Student: The target is SH3 domain-binding glutamic acid-rich-like protein 3: MSRAHPGGGATEKLCGKCSSLLSGTEEGKRHTAAAMVIKLYYTTVTASREVKSQQARVICILDSKGVKYELVDISQDNALLEEMRTLSGNPNAMPPQLFNGTSYCGDHMLLEDAVEDNAVEKFLKLT

The starting design is an 88-residue minibinder: SPPSAEEVILRVAEKKGPKYAELAEKYFNDPEMYSFLQGIYRFYEMYKGEPRRGEERALNFVKREMGDILPEEEVEEIREIVKELFSQ

Structure prediction before any mutation:
């Protein structure tokens, strides 16, 4: 079981669970479910113990909820850091950051609240 | 194009009064505090159809994430901005 992978892009492994939400093609059979790809922007290169802990916690939550996601390692390319900041609408954003396609979901703080409120799917814009 | 968290929250804070506008501007210029305000706006987006529930969640978020790191007066001012946000 592999959770983190510094792949320099959107190519990642999941913890062996496939989310059935990504297999839904009912009304979008010609429009695609590609915009339903959950992405976690994170960094494998950081001196921050807090960032490391936050990223690990986010991964743990996603895995425990059976969410299929891709890891985007911003340490691999400065363009990925700028992409994360542009798409989040926060020029100072730091990882971890969660997206559904290019649609910003939120950071670790907001995800923790969604867990407490049993609203992770709403947070990820899957519902 | 939809408005940014900064645009909406600053307008709401200005509507509340100059001390709230000053605080919001200060926080949008602080990288860590920027993320807290953006999170508050995300609650507003997530709960557009349920503004009472969204307000409750946002207020809980402020208490949990900001209550121990900010002066009590500033936390209360942020809470007032949240209430105004969900009342519009």

What site does it face?

Tutor: A largely helical surface, where the target's hydrophobic Met109, Leu110 and Phe123 and a strand bearing Tyr104 adjoin the acidic Asp113, Glu116 and Asp117. The binder meets it mainly with helices 3 and 4. All structures and effects of edits here are computed, not measured. Each design is compared with its parent, the best so far.

Student: Can you tell me whether Glu65Tyr improves the binder's affinity?

Tutor: Yes, predicted affinity improves greatly, and this becomes the parent. Both side chains rest against the target's Met109 from helix 4, but an aromatic ring probably suits methionine better, and it removes a negative charge near an acidic surface.

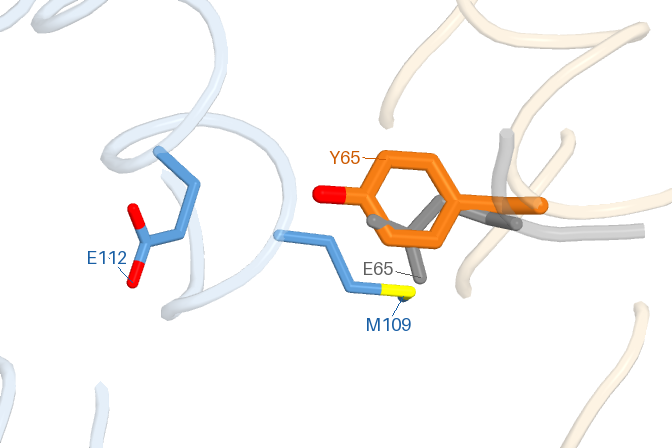
Glu65Tyr beside target Met109 and Glu112, with the old side chain gray, the new one orange and target residues blue. In every panel, a dashed line is a polar contact in that particular model; the description keeps to bonds found in a majority of the models.

Student: Does Phe36Tyr hurt binding?

Tutor: No, it is predicted to help, and it is kept. Either ring on helix 3 contacts target Met109. The binder's Arg57 also shifts a salt bridge from target Asp117 to Glu116, but the contacts don't clearly explain the gain.

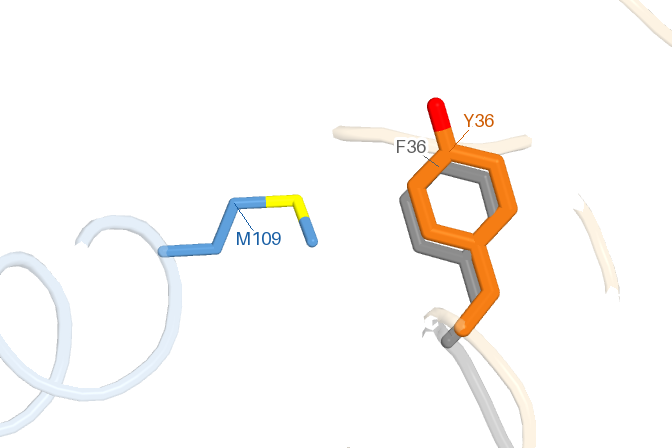
Phe36Tyr beside target Met109.

Student: Rate Met46Ser with Tyr65Gln.

Tutor: Most likely very harmful to predicted binding, so the parent stays. Its Met46 lies against target Lys122 and Phe123, and its Tyr65 against Met109. Smaller, polar replacements probably sacrifice that packing, but this design cannot be placed reliably, and neither edit can be blamed alone.

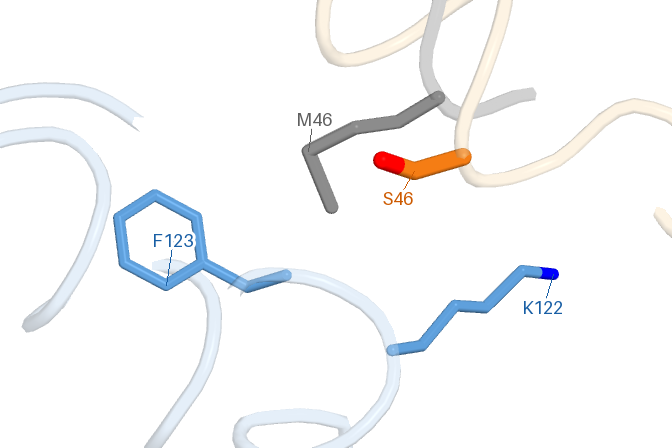
Met46Ser with target Lys122 and Phe123.

Student: Does Gln38Arg with Arg42Tyr improve affinity?

Tutor: No, predicted affinity drops sharply. On the parent's helix 3, Gln38 hydrogen-bonds to the target backbone at Ser88, and Arg42 does so at Cys105 and Phe123. The new arrangement is too uncertain to show what replaces those bonds.

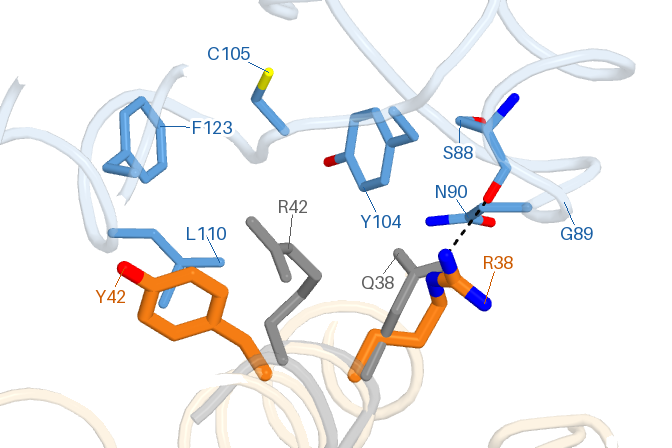
Gln38Arg and Arg42Tyr among target Ser88, Tyr104, Cys105, Leu110 and Phe123.

Student: Does Arg64Leu hurt binding?

Tutor: Yes, it badly hurts modelled binding. Arg64, on helix 4, forms a salt bridge with target Glu116, which leucine cannot make. That is a plausible cause, although no dependable pose emerges.

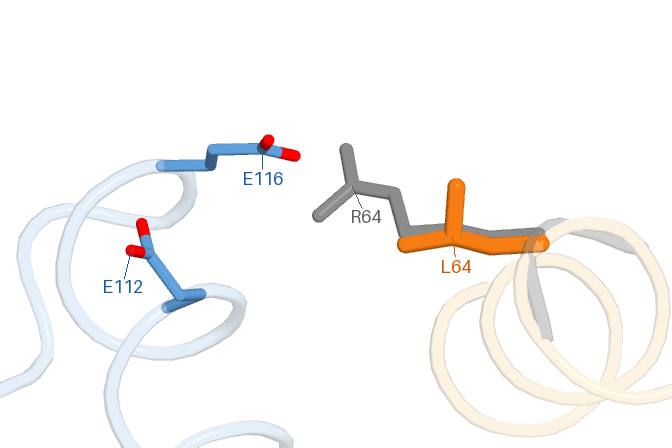
Arg64Leu laid onto the parent's pose, near target Glu112 and Glu116.

Student: How would you rate Arg53Trp?

Tutor: Very harmful, by the prediction. Arg53, also on helix 4, pairs with target Asp117. Tryptophan brings bulk without charge, presumably a poor trade at this acidic patch, though its placement is unresolved.

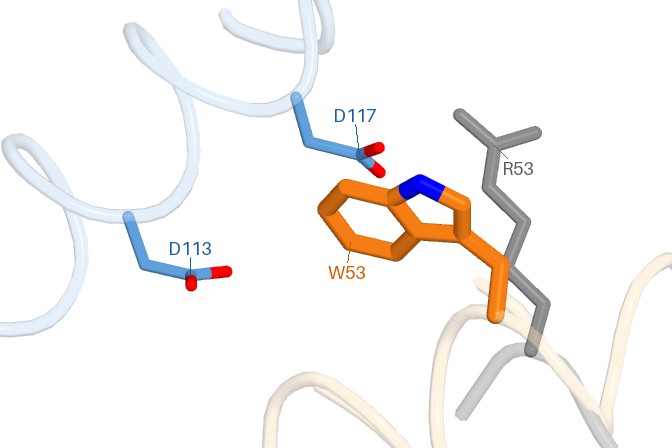
Arg53Trp laid onto the parent's pose, near target Asp113 and Asp117.

Student: Tell me whether Arg42Phe improves affinity.

Tutor: No, computed affinity falls steeply. The ring packs against target Tyr104 and Leu110 but gives up arginine's hydrogen bonds to the backbone. The binder's Ser35 also loses its bond to target Asn90, and its Arg57 the bridge to Glu116, so the rigid ring may shift the interface.

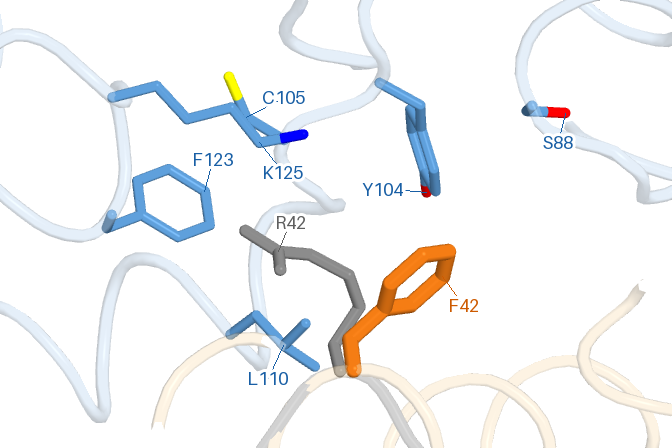
Arg42Phe among target Tyr104, Cys105, Leu110 and Phe123.

Student: Does Ser35Asn with Met46Tyr hurt binding?

Tutor: Yes, expected binding is far weaker. In the parent, Ser35 hydrogen-bonds to target Asn90, and Met46 fits against Lys122 and Phe123. Larger side chains may crowd helix 3's contact face, but there is no trustworthy pose, and the edits' effects cannot be separated.

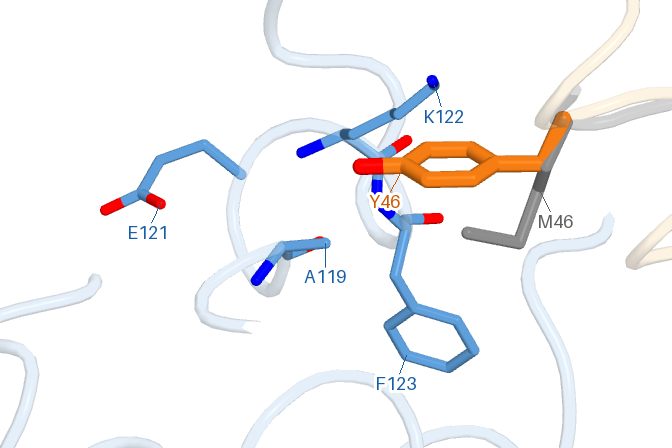
Met46Tyr laid onto the parent's pose, near target Ala119, Lys122 and Phe123.

Student: Rate Phe61Gln.

Tutor: Most likely very harmful to modelled binding. From helix 4, Phe61 covers target Met109 and Leu110, whereas glutamine only grazes Met109 and Asp113. This patch seems to need a broad nonpolar partner.

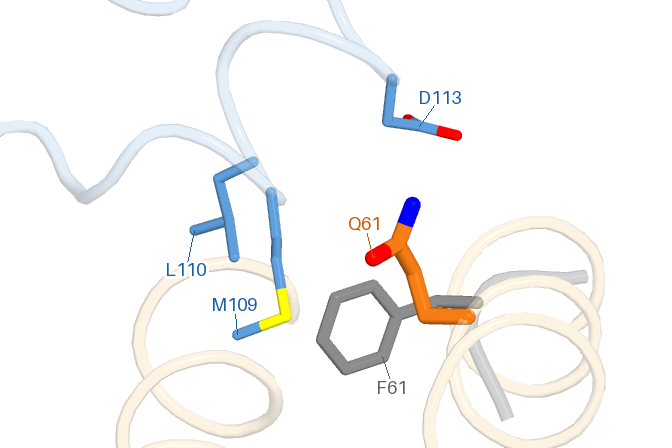
Phe61Gln with target Met109, Leu110 and Asp113.

Student: Does Tyr65Met raise affinity?

Tutor: No, predicted affinity drops a long way. Methionine still touches target Met109, but the binder's Arg64 loses its salt bridge to Glu116. Hydrophobicity alone appears insufficient, and tyrosine's flat ring may support this end of the interface better.

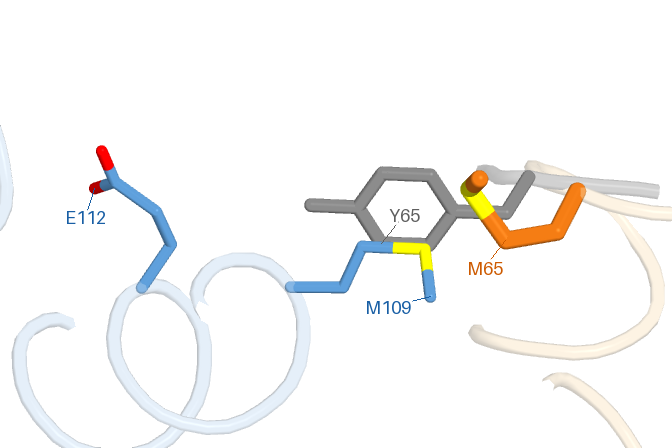
Tyr65Met beside target Met109 and Glu112.

Student: Does Arg42Ile with Arg57His hurt binding?

Tutor: No, the pair helps predicted binding and gives a new parent. Ile42 trades the backbone hydrogen bonds for packing against target Tyr104 and Leu110, and removes a positive charge near target Lys125. His57 replaces salt bridges to target Asp113 and Glu116 with hydrogen bonds and packing at Asp113 and Asp117. This comparison alone credits neither edit.

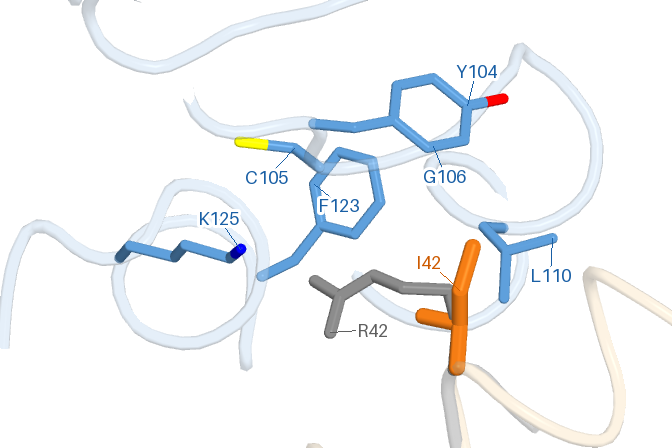
Arg42Ile among target Tyr104, Leu110, Phe123 and Lys125.

Student: How does Ile42Arg rate, with His57 retained?

Tutor: Very harmful, the prediction suggests, so Ile42 stays. Arginine regains its bonds to the target backbone at Cys105 and Phe123, but loses the Tyr104 contact and again sits near Lys125. Compact, uncharged packing seems worth more than those bonds. Shape probably matters too, since phenylalanine reaches the same target residues as isoleucine yet fares badly.

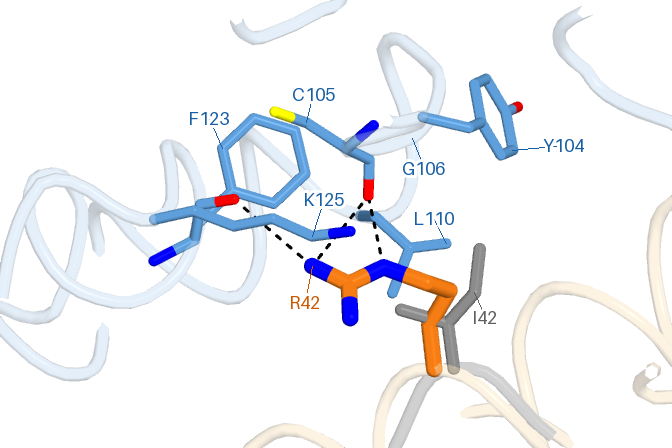
Ile42Arg among target Tyr104, Cys105, Phe123 and Lys125.

Student: Can you tell me whether Tyr36Trp with His57Lys improves affinity?

Tutor: No, computed affinity is much lower. Trp36 still meets target Met109, and Lys57 forms salt bridges where histidine hydrogen-bonds, at Asp113 and Asp117. However, the binder's Tyr47 and Arg53 lose their bonds to Asp117. Lysine may compete with them, or tryptophan may shift the fit.

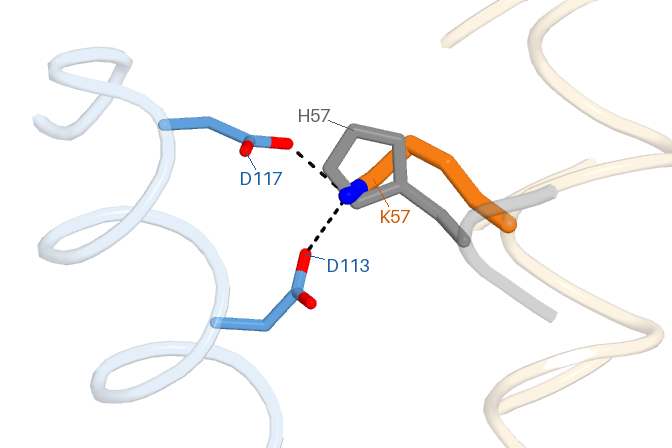
His57Lys with target Asp113 and Asp117.

Student: Does Phe43Ile hurt binding?

Tutor: Yes, predicted binding suffers greatly. Phe43, on helix 3, spans target Leu110 and Asp113. Isoleucine reaches only Leu110, and the binder's Tyr47 loses contact with target Lys122, suggesting that the ring's reach matters.

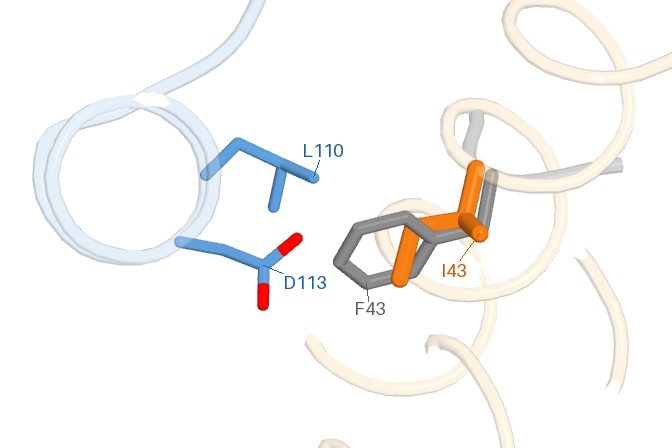
Phe43Ile with target Leu110 and Asp113.

Student: Rate Phe43Leu.

Tutor: Most likely harmful to predicted binding, though less so than isoleucine. Leucine also keeps target Leu110 and misses Asp113, while binder Tyr47 again parts from Lys122. The contacts don't explain the difference, but leucine generally sits more comfortably in a helix.

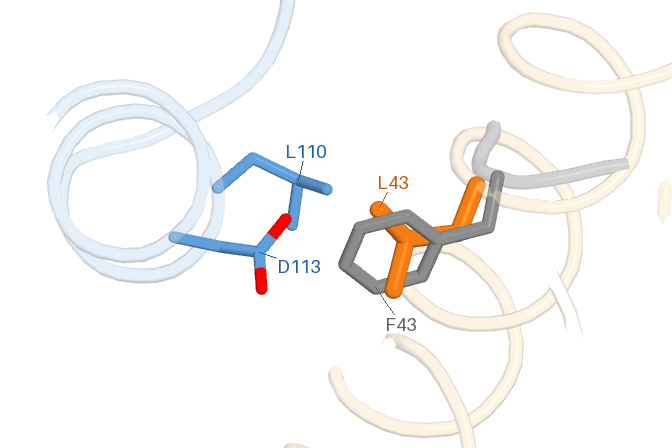
Phe43Leu with target Leu110 and Asp113.

Student: Does His57Arg improve affinity?

Tutor: Yes, modelled affinity improves, and the edit is kept. In place of histidine's hydrogen bonds, arginine forms salt bridges with target Asp113 and Glu116 while still lying against Asp117. Its charge and reach apparently outweigh the loss of binder Ser35's bond to Asn90. This also points to Ile42 as the source of the earlier pair's gain.

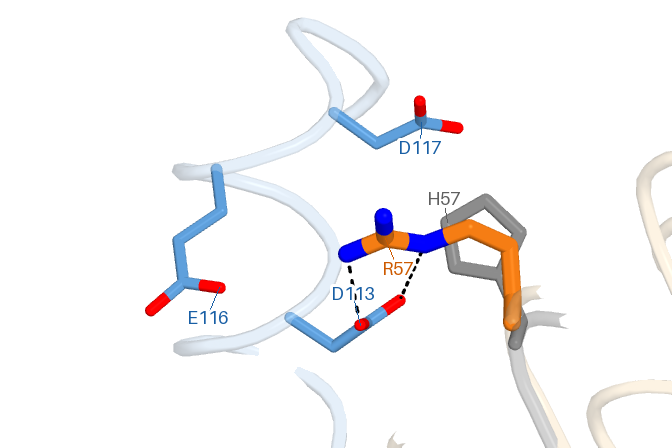
His57Arg with target Asp113, Glu116 and Asp117.

Student: Which design is best overall?

Tutor: That one, which differs from the start by Phe36Tyr, Arg42Ile and Glu65Tyr. Its interface is confidently modelled, and its predicted binding is far better than the start's. Its sequence is: SPPSAEEVILRVAEKKGPKYAELAEKYFNDPEMYSYLQGIYIFYEMYKGEPRRGEERALNFVKRYMGDILPEEEVEEIREIVKELFSQ

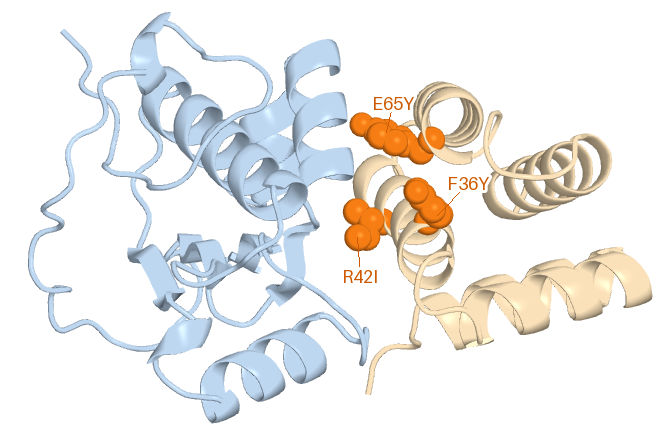
The final complex, with the target pale blue, the binder pale orange and side chains that differ from the start as orange spheres.

Student: What does this target want from a binder?

Tutor: The predictions favor aromatic rings around the target's Met109 and Leu110: tyrosine at binder positions 36 and 65, and phenylalanine at 43 and 61. At 42 they favor a compact hydrophobic side chain, isoleucine, against target Tyr104 and Leu110. The best design also keeps Gln38 and Met46, although those are only changed alongside other edits.

Facing the target's Asp113, Glu116 and Asp117, they favor arginines at binder positions 53, 57 and 64. They argue against removing those charges, replacing the rings at 43, 61 or 65 with nonaromatic side chains, or putting a ring or a positive charge at 42.